Substitutions in a nanobody against a Nostocales cold-shock DNA-binding family protein

The target was a cold-shock DNA-binding family protein from Nostocales, possibly a single domain of it: MQTPLQVTFRNVQSSATVESKIREYVEKLNKLYNRITSCRVVVDLPHRNQNKGKLYHVQIDLTVPQGELVINRNPSQNQSHTNLYVALHDAFDIAKRQLISHLDMQRKV

The starting nanobody, with both chains numbered sequentially: EVQLVESGGGLVQTGDSLRLSCAASGSISSKSIMAWFRQAPGKQRELVARVTSSGNTHYADFAKVRFTISRDTAKQTVYLQMSSLRPEDTAVYYCAVFSFTNDYWGQGTQVTVSS

Backbone model:
């Protein structure tokens, strides 16, 4: 059973390979917690260069029964994010950490 | 480096109990989830149960009544108490740890339930 996933490319050519990689990350999160009801991912390449090169921005919005977890609402200045796959990895790593913290809290109390 | 060592598997008869344990060598981050998965021949690996560092648990439907997960934070060890075992519980049981830095998997321990 796959988690509903919507991927939006902004200022980046859409890519089935990138969408497939994003699907892999989402399924890894689903192993951790099978109550994610939807996932939205925005892949953006804003034309900002505060160091050198173009920096990808990956925003993730996870919907869970108690609300939403939003990852990377604001762009970062991480120089390794000139590589889209590094930006994806880092975004999903943050998402995993936030999901673990969410599950560890006693929210139903 | 974290390594997971499962123990407690074996061959048992229908109706028996088994207690699986999994100890982590090396330091696990302060917020982590420890879990048991199982994989029967020809089937996909499936969650049995998970427990958070604060003690919150979740069980797959087939495990809710007959299995109990517990965790000893000081020993970095997770347990699965399985009771009223059935032939359909036959599988390789895997320990997993989901931490902020990495996910870790054990090599698995075989549980075989004969009729």
């Amino acid at each position: 059973m796959q988690t509903p996933l919507q991927v939006t490319f902004r200022n980046v050519q859409s890519s089935a390979t990138v969408e497939s990689k994003i699907r892999e990350y989402v399924e890894k999160l689903n192993k951790l917690y099978n109550r994610i009801t939807s996932c939205r991912v925005v892949v953006d390449l804003p034309h900002r260069n505060q160091n050198k090169g173009k920096l990808y921005h990956v925003q993730i919005d996870l919907t869970v029964p108690q609300g939403e977890l939003v990852i990377n609402r604001n762009p970062s200045q991480n120089q390794s994010h000139t590589n889209l796959y590094v930006a994806l990895h880092d975004a999903f790593d943050i998402a995993k950490r936030q999901l673990i913290s969410h599950l560890d809290m006693q929210r139903k109390v | 480096e974290v390594q997971l060592v499962e123990s407690g598997g074996g061959l048992v008869q229908t109706g028996d109990s088994l207690r699986l344990s999994c100890a982590a060598s090396g330091s696990i981050s302060s917020k982590s989830i420890m879990a048991w998965f199982r994989q029967a021949p020809g089937k996909q690996r499936e969650l049995v149960a998970r427990v958070t560092s604060s003690g919150n648990t979740h069980y797959a439907d087939f495990a809710k009544v007959r299995f109990t997960i517990s965790r000893d934070t000081a020993k970095q060890t997770v347990y699965l108490q399985m009771s009223s075992l059935r032939p359909e519980d036959t599988a390789v049981y895997y320990c997993a740890v989901f931490s902020f830095t990495n996910d870790y998997w054990g090599q698995g321990t075989q549980v075989t339930v004969s009729s």

Every structure described here, and every gain, loss or tie, is a computational estimate rather than a measurement.

The first candidate, T101→A in the binder's CDR3, left computed binding about level. T101 had no stable contact with the target, and alanine only grazed target K96, while binder F98 picked up a contact with target K31. The threonine appeared dispensable, but the starting design remained the current lead.

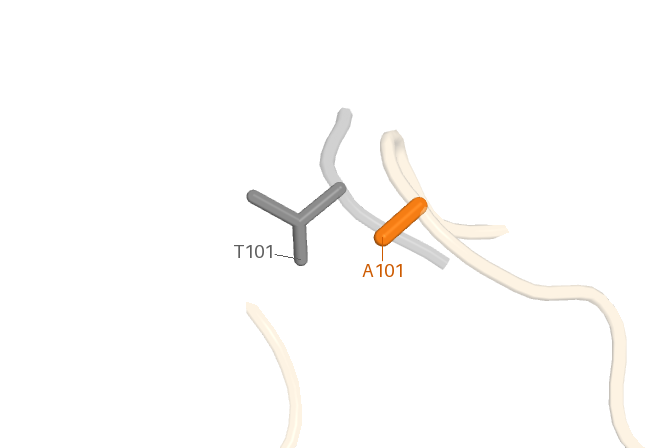
Binder T101→A, with the old side chain gray and the new one orange; target residues, blue in these close-ups, are too distant to be drawn here. Each close-up shows one of several predicted models, with close polar atoms joined by dashes; a bond that most other predictions lack is treated as absent in the text.

N102→D, next door in CDR3, tied with the current lead in silico. Asparagine and aspartate both just brushed target K96. A negative charge near a lysine can look attractive, but no salt bridge formed, and the substitution was not kept.

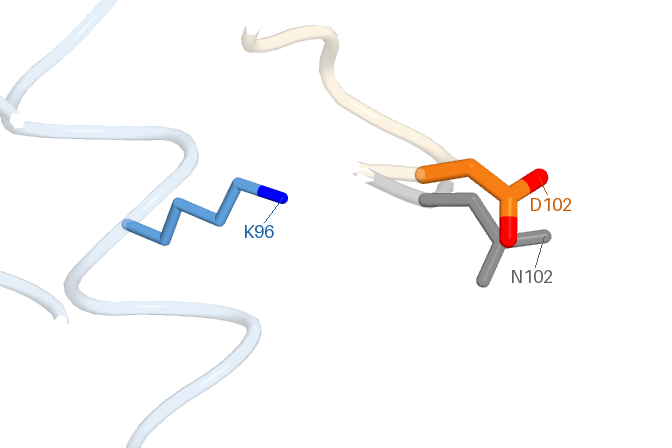
Binder N102→D beside target K96.

With S99→E, also in CDR3, computed binding went down. S99 had hydrogen-bonded to target K96 through its backbone, and the glutamate candidate could not be placed reliably on the target. Glutamate has the same backbone groups, so the trouble presumably lay in fitting a longer, charged side chain there.

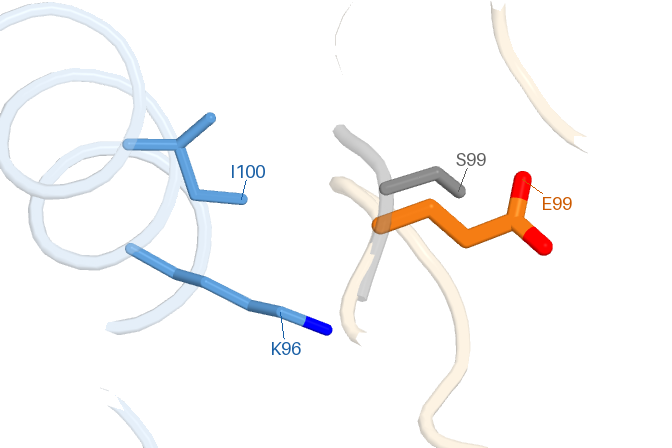
Binder S99→E with target K96 and I100.

S32→D in CDR1 was no more or less likely to bind, by the model. The serine had no lasting contact, and aspartate only skimmed target I100. Elsewhere, binder F98 gained contact with target K31 and binder S53 lost a hydrogen bond to target D104. The current lead stayed as it was.

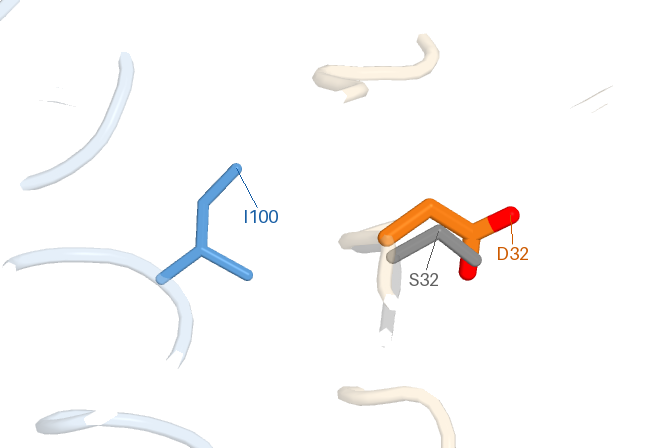
Binder S32→D near target I100.

T52→R in CDR2 underperformed in silico. The threonine had rested against target L103 and D104 and hydrogen-bonded to D104. Arginine could in principle pair with that aspartate, yet the candidate had no dependable binding mode. A likely reading is that a short hydroxyl side chain already reached D104 and a long one had too little room.

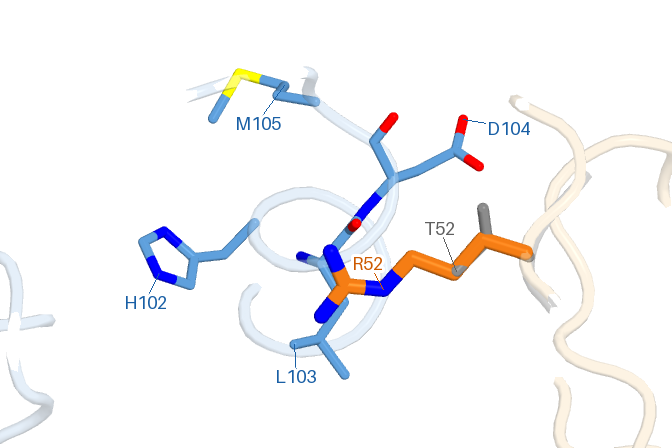
Binder T52→R, laid onto the earlier design's pose, with target H102, L103, D104 and M105.

F100→N in CDR3 was inferior by the score. The phenylalanine had lain against target R97 and I100, and with asparagine the model settled on no clear complex. A small polar amide may be a poor partner for an isoleucine and the hydrocarbon stretch of an arginine.

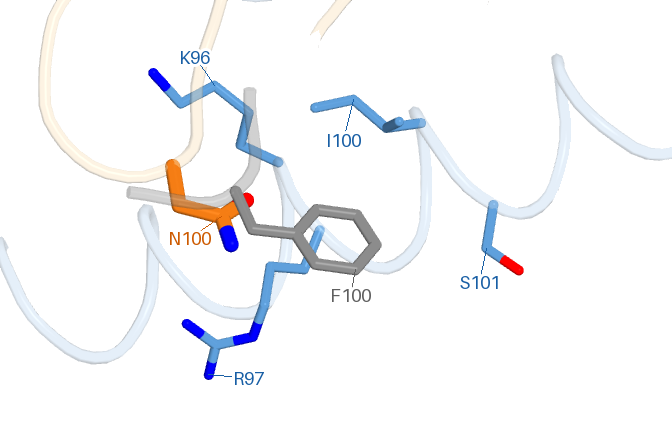
Binder F100→N with target K96, R97, I100 and S101.

The pair S54→G + T101→P made the nanobody less likely to bind, by the model. In CDR2, S54 had hydrogen-bonded to target D104 through both backbone and side chain, whereas T101 had no regular partner. The candidate's placement was uncertain. Glycine removes a hydroxyl and loosens a loop, and proline restricts the backbone, so either could have been responsible.

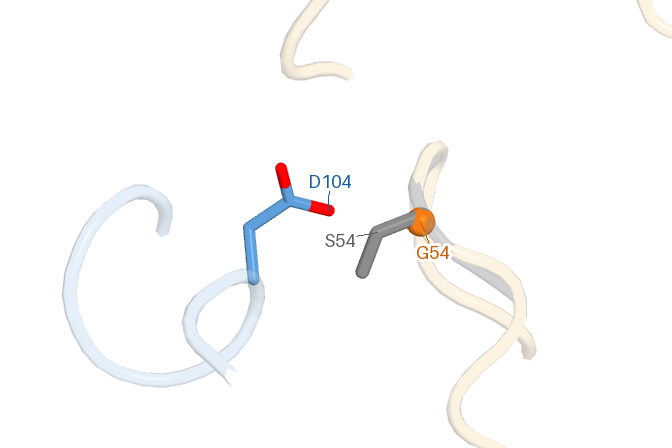
Binder S54→G, laid onto the earlier design's pose, with target D104.

R50→K + F100→Y left computed binding essentially unchanged. At CDR2 position 50, lysine kept the arginine's contact with target L103 and added a hydrogen bond to the backbone of target L32. Tyrosine lay against target R97 and I100 as phenylalanine had. Both substitutions preserved the general character of the side chain, the extra bond brought no visible net benefit, and neither was carried forward.

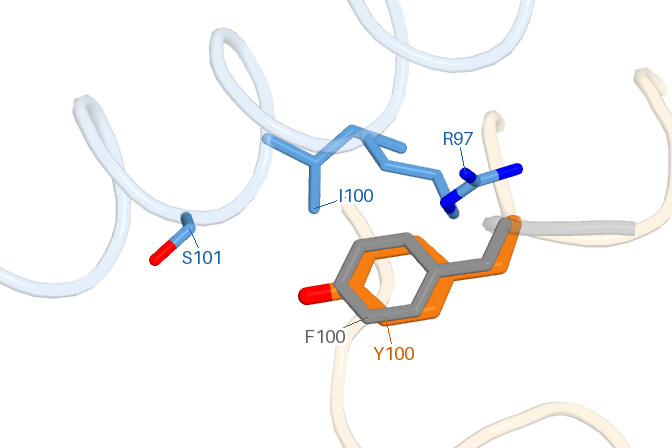
Binder F100→Y with target R97, I100 and S101.

Computed binding fell with K31→Y + T52→K. Binder K31, in CDR1, had formed a salt bridge with target D104, the same residue that T52 hydrogen-bonded to, and the candidate gave no trustworthy complex. Tyrosine cannot form that salt bridge, and lysine at 52 resembles the arginine that had already fared poorly. The pair did not show how the cost was divided.

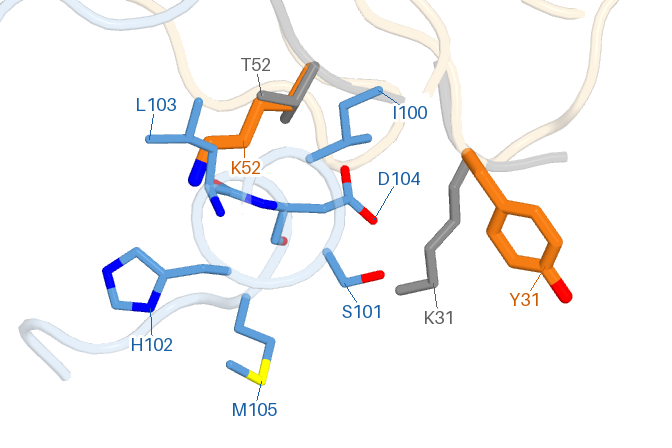
Binder K31→Y + T52→K, laid onto the earlier design's pose, with target I100, L103, D104 and neighboring residues.

S32→V + I33→Y, both in CDR1, underperformed the current lead in silico. S32 had been uninvolved, but I33 had nestled against target L32, I100 and L103, a patch of aliphatic side chains. The model could not dock this candidate convincingly. Tyrosine may have been too bulky for the patch, although a contribution from the valine could not be excluded.

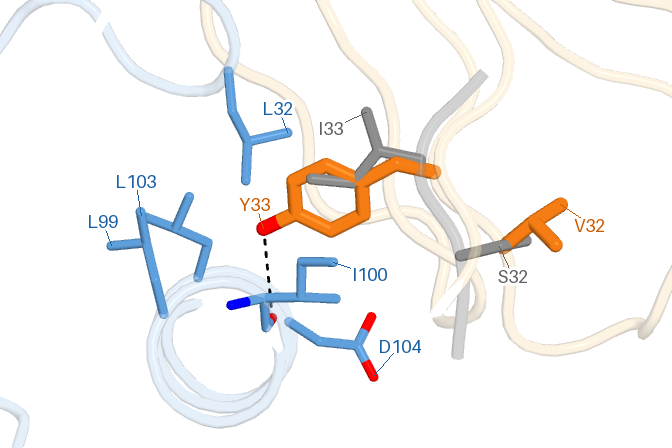
Binder S32→V + I33→Y with target L32, L99, I100, L103 and D104.

S99→D was less likely to bind than the current lead, by the model. As with glutamate, no reliable arrangement emerged in which to look for the serine's backbone hydrogen bond to target K96. Two acids of different lengths had now done poorly, suggesting that this position disfavored a carboxylate, or anything larger than serine, despite the nearby lysine.

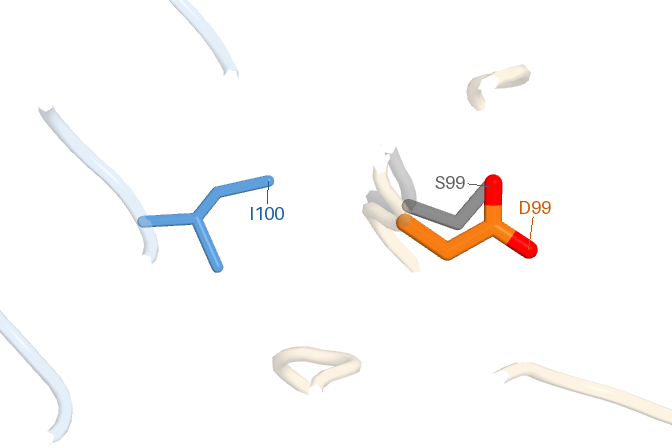
Binder S99→D near target I100.

With I33→V + T101→A, computed binding went up, and this candidate became the current lead. Valine, one carbon smaller than isoleucine, kept the contacts with target L32 and I100 and gave up the one with L103. A101 again grazed target K96, and binder F98 again reached target K31. Since T101→A alone had been neutral, the gain probably came from the valine or from the combination. A smaller hydrophobic residue may have let the surfaces sit together more comfortably, though the contacts did not establish that.

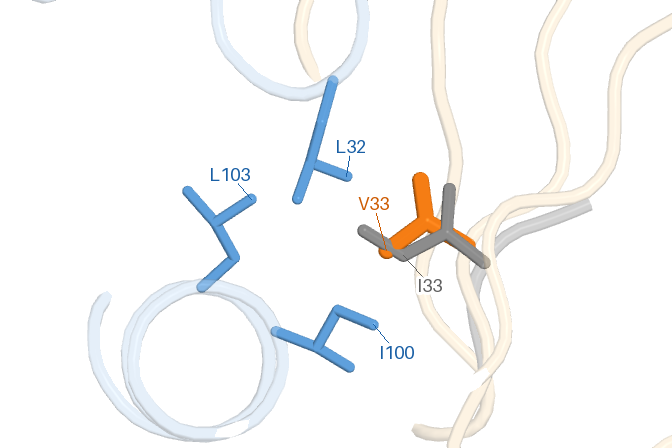
Binder I33→V with target L32, I100 and L103.

S32→D + F98→S was far inferior by the score. In the current lead, S32 only brushed target I100, while F98 in CDR3 pressed against target K31 and L32. The candidate had no credible placement. Because S32→D had been harmless in the starting design, the likelier cause was the loss of the phenyl ring, whose nonpolar surface serine cannot replace.

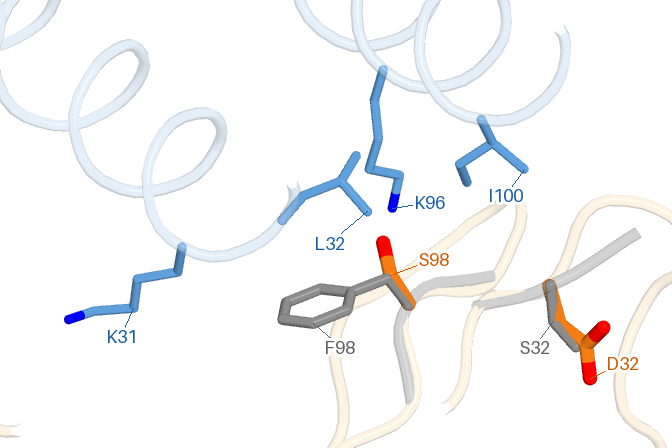
Binder S32→D + F98→S, laid onto the earlier design's pose, with target K31, L32, K96 and I100.

F98→Y on its own sent computed binding sharply down. The only addition was a hydroxyl on the ring that had met target K31 and L32, yet the model no longer found a well-defined complex. This suggested a snug, nonpolar site, where a hydroxyl would either clash or be buried without a partner. A substitution that looks conservative can be costly in such a place.

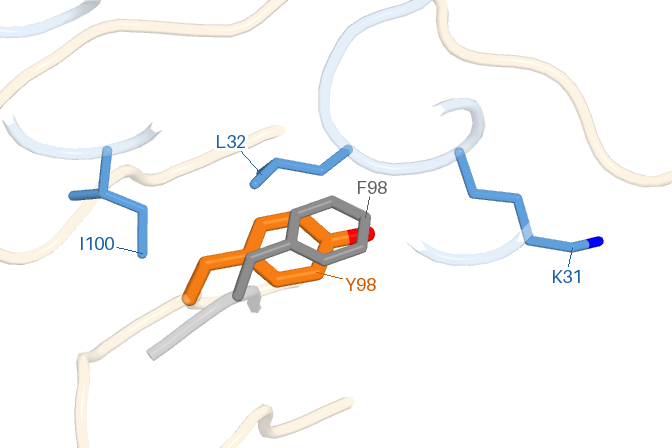
Binder F98→Y with target K31, L32 and I100.

T52→S + T57→V, both in CDR2, performed on a par with the current lead in silico. Serine preserved the threonine's contacts with target L103 and D104, including the hydrogen bond, consistent with a small hydroxyl residue being enough. Position 57 stayed out of the interface. Binder V33 gained contact with target L103 and binder R50 hydrogen-bonded to target N34, but without an overall gain the pair was set aside.

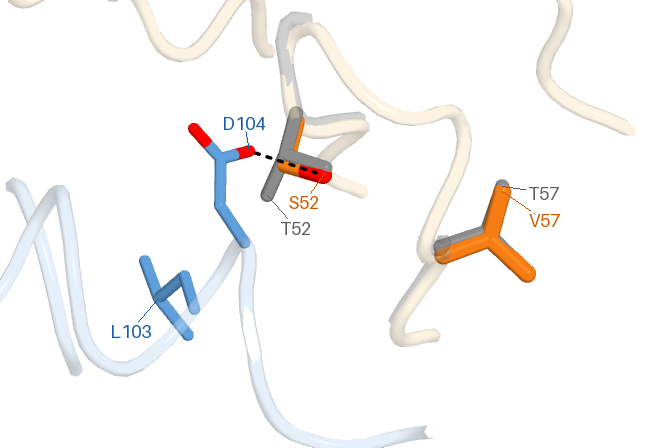
Binder T52→S + T57→V with target L103 and D104.

S32→Y + T52→Y was much less likely to bind, by the model. Large rings replaced both a serine at the edge of target I100 and the threonine that bonded to target D104, and the resulting complex was too uncertain to read. Crowding at 52 would fit the results with arginine and lysine, but the tyrosine at 32 may also have contributed.

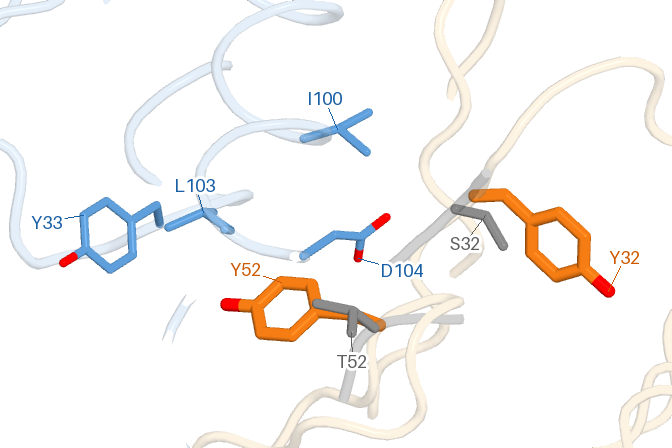
Binder S32→Y + T52→Y with target Y33, I100, L103 and D104.

S32→T + S53→Y outperformed the current lead in silico and took its place. In CDR2, S53 had hydrogen-bonded to target D104 through backbone and side chain, whereas tyrosine lay against both I100 and D104. Binder S54 also lost its bond to the D104 backbone, and T32 made no consistent contact. The new ring is the more plausible source of the gain, since covering an exposed isoleucine can outweigh hydrogen bonds that compete with water. Neither substitution was tested alone, however, and both were carried forward.

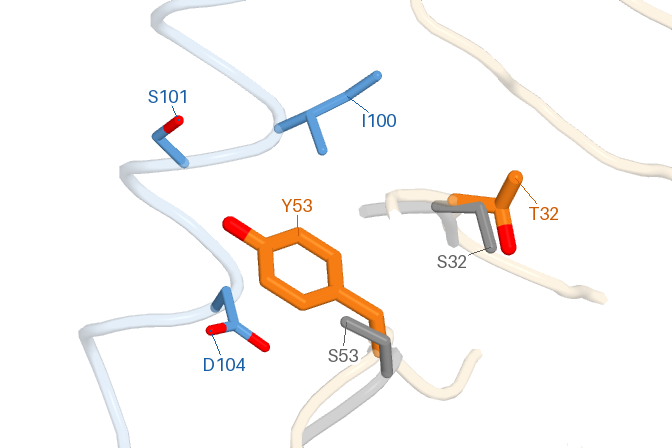
Binder S32→T + S53→Y with target I100, S101 and D104.

F100→L was equivalent to the current lead by the score and was not kept. Leucine held on to target R97 but lost the ring's contact with target I100, and binder N56 in CDR2 gained a hydrogen bond to the backbone of target Q106. The aromatic ring seemed unnecessary here, perhaps because binder V33 and Y53 both touched I100.

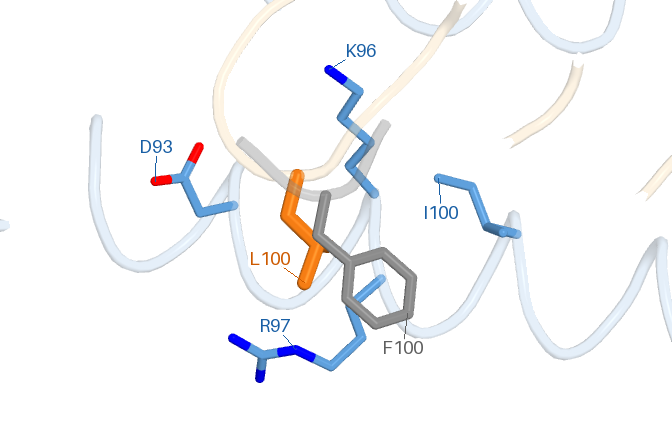
Binder F100→L with target D93, K96, R97 and I100.

F100→A raised computed binding and became the current lead. Like leucine, alanine touched target R97 but not I100, and binder N56 bonded to the backbone of target Q106. Binder N56 lost contact with target R107, and the framework residues F37 and W105 lost theirs with target K31. These contacts do not readily explain a gain. Removing bulk may have eased the fit without introducing the polar amide of asparagine, although asparagine had been tried in the starting design, so the comparison is imperfect.

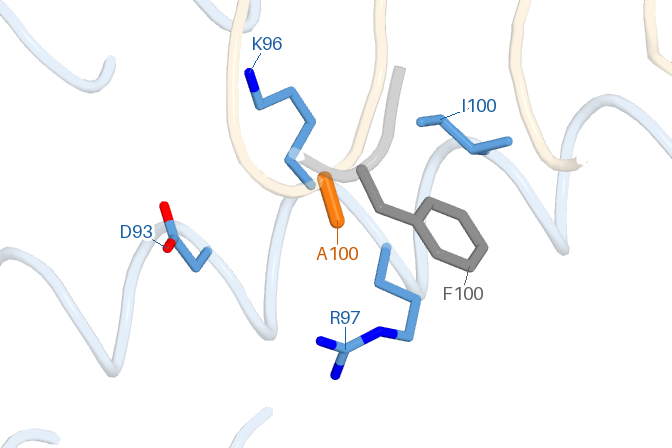
Binder F100→A with target D93, K96, R97 and I100.

That candidate was the best overall, carrying S32→T + I33→V + S53→Y + F100→A + T101→A. It was far more likely to bind than the starting design, by the model, and its interface was predicted with confidence.

Its sequence was: EVQLVESGGGLVQTGDSLRLSCAASGSISSKTVMAWFRQAPGKQRELVARVTYSGNTHYADFAKVRFTISRDTAKQTVYLQMSSLRPEDTAVYYCAVFSAANDYWGQGTQVTVSS

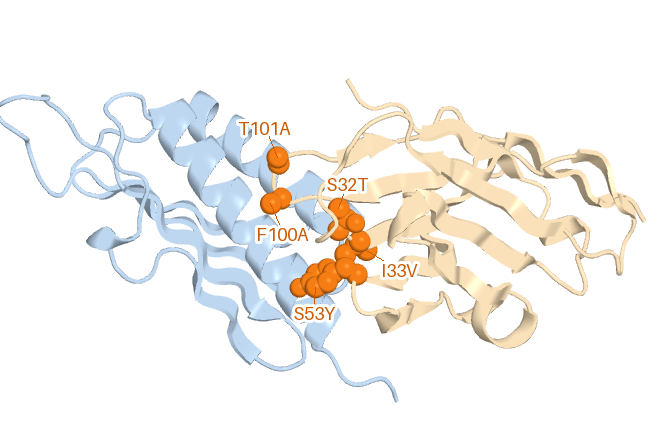
The whole final complex, with the target pale blue, the binder pale orange and the side chains that differ from the start as orange spheres.

For this target, the predictions favor a binder that covers the helical hydrophobic residues L32, I100 and L103 with closely fitting side chains. Binder position 98 did best as phenylalanine, against target K31 and L32, and position 33 as a compact valine, against target L32 and I100. Tyrosine at 53, introduced together with threonine at 32, extended the coverage across target I100 and D104. At binder position 100, facing target R97, alanine was preferred to phenylalanine, while leucine merely matched it.

The predictions also favor keeping the polar anchors. Target D104 was held by small hydroxyl residues, threonine or serine at binder 52 and serine at 54. Target K96 was held by the backbone of binder S99 and a salt bridge from binder D103, a position that was never varied. At the rim, binder R50 rested on target Y33 and binder N56 bonded to the backbone of target Q106.

The substitutions to avoid, by these estimates, are tyrosine at binder 98, acids at 99, arginine at 52 and asparagine at 100. Serine at 98, lysine or tyrosine at 52, tyrosine at 31 or 33, glycine at 54 and proline at 101 are also suspect, though they were seen only in pairs. Adding a charge opposite to a nearby target residue never raised computed binding, and the gains came with changes in the size and placement of uncharged side chains.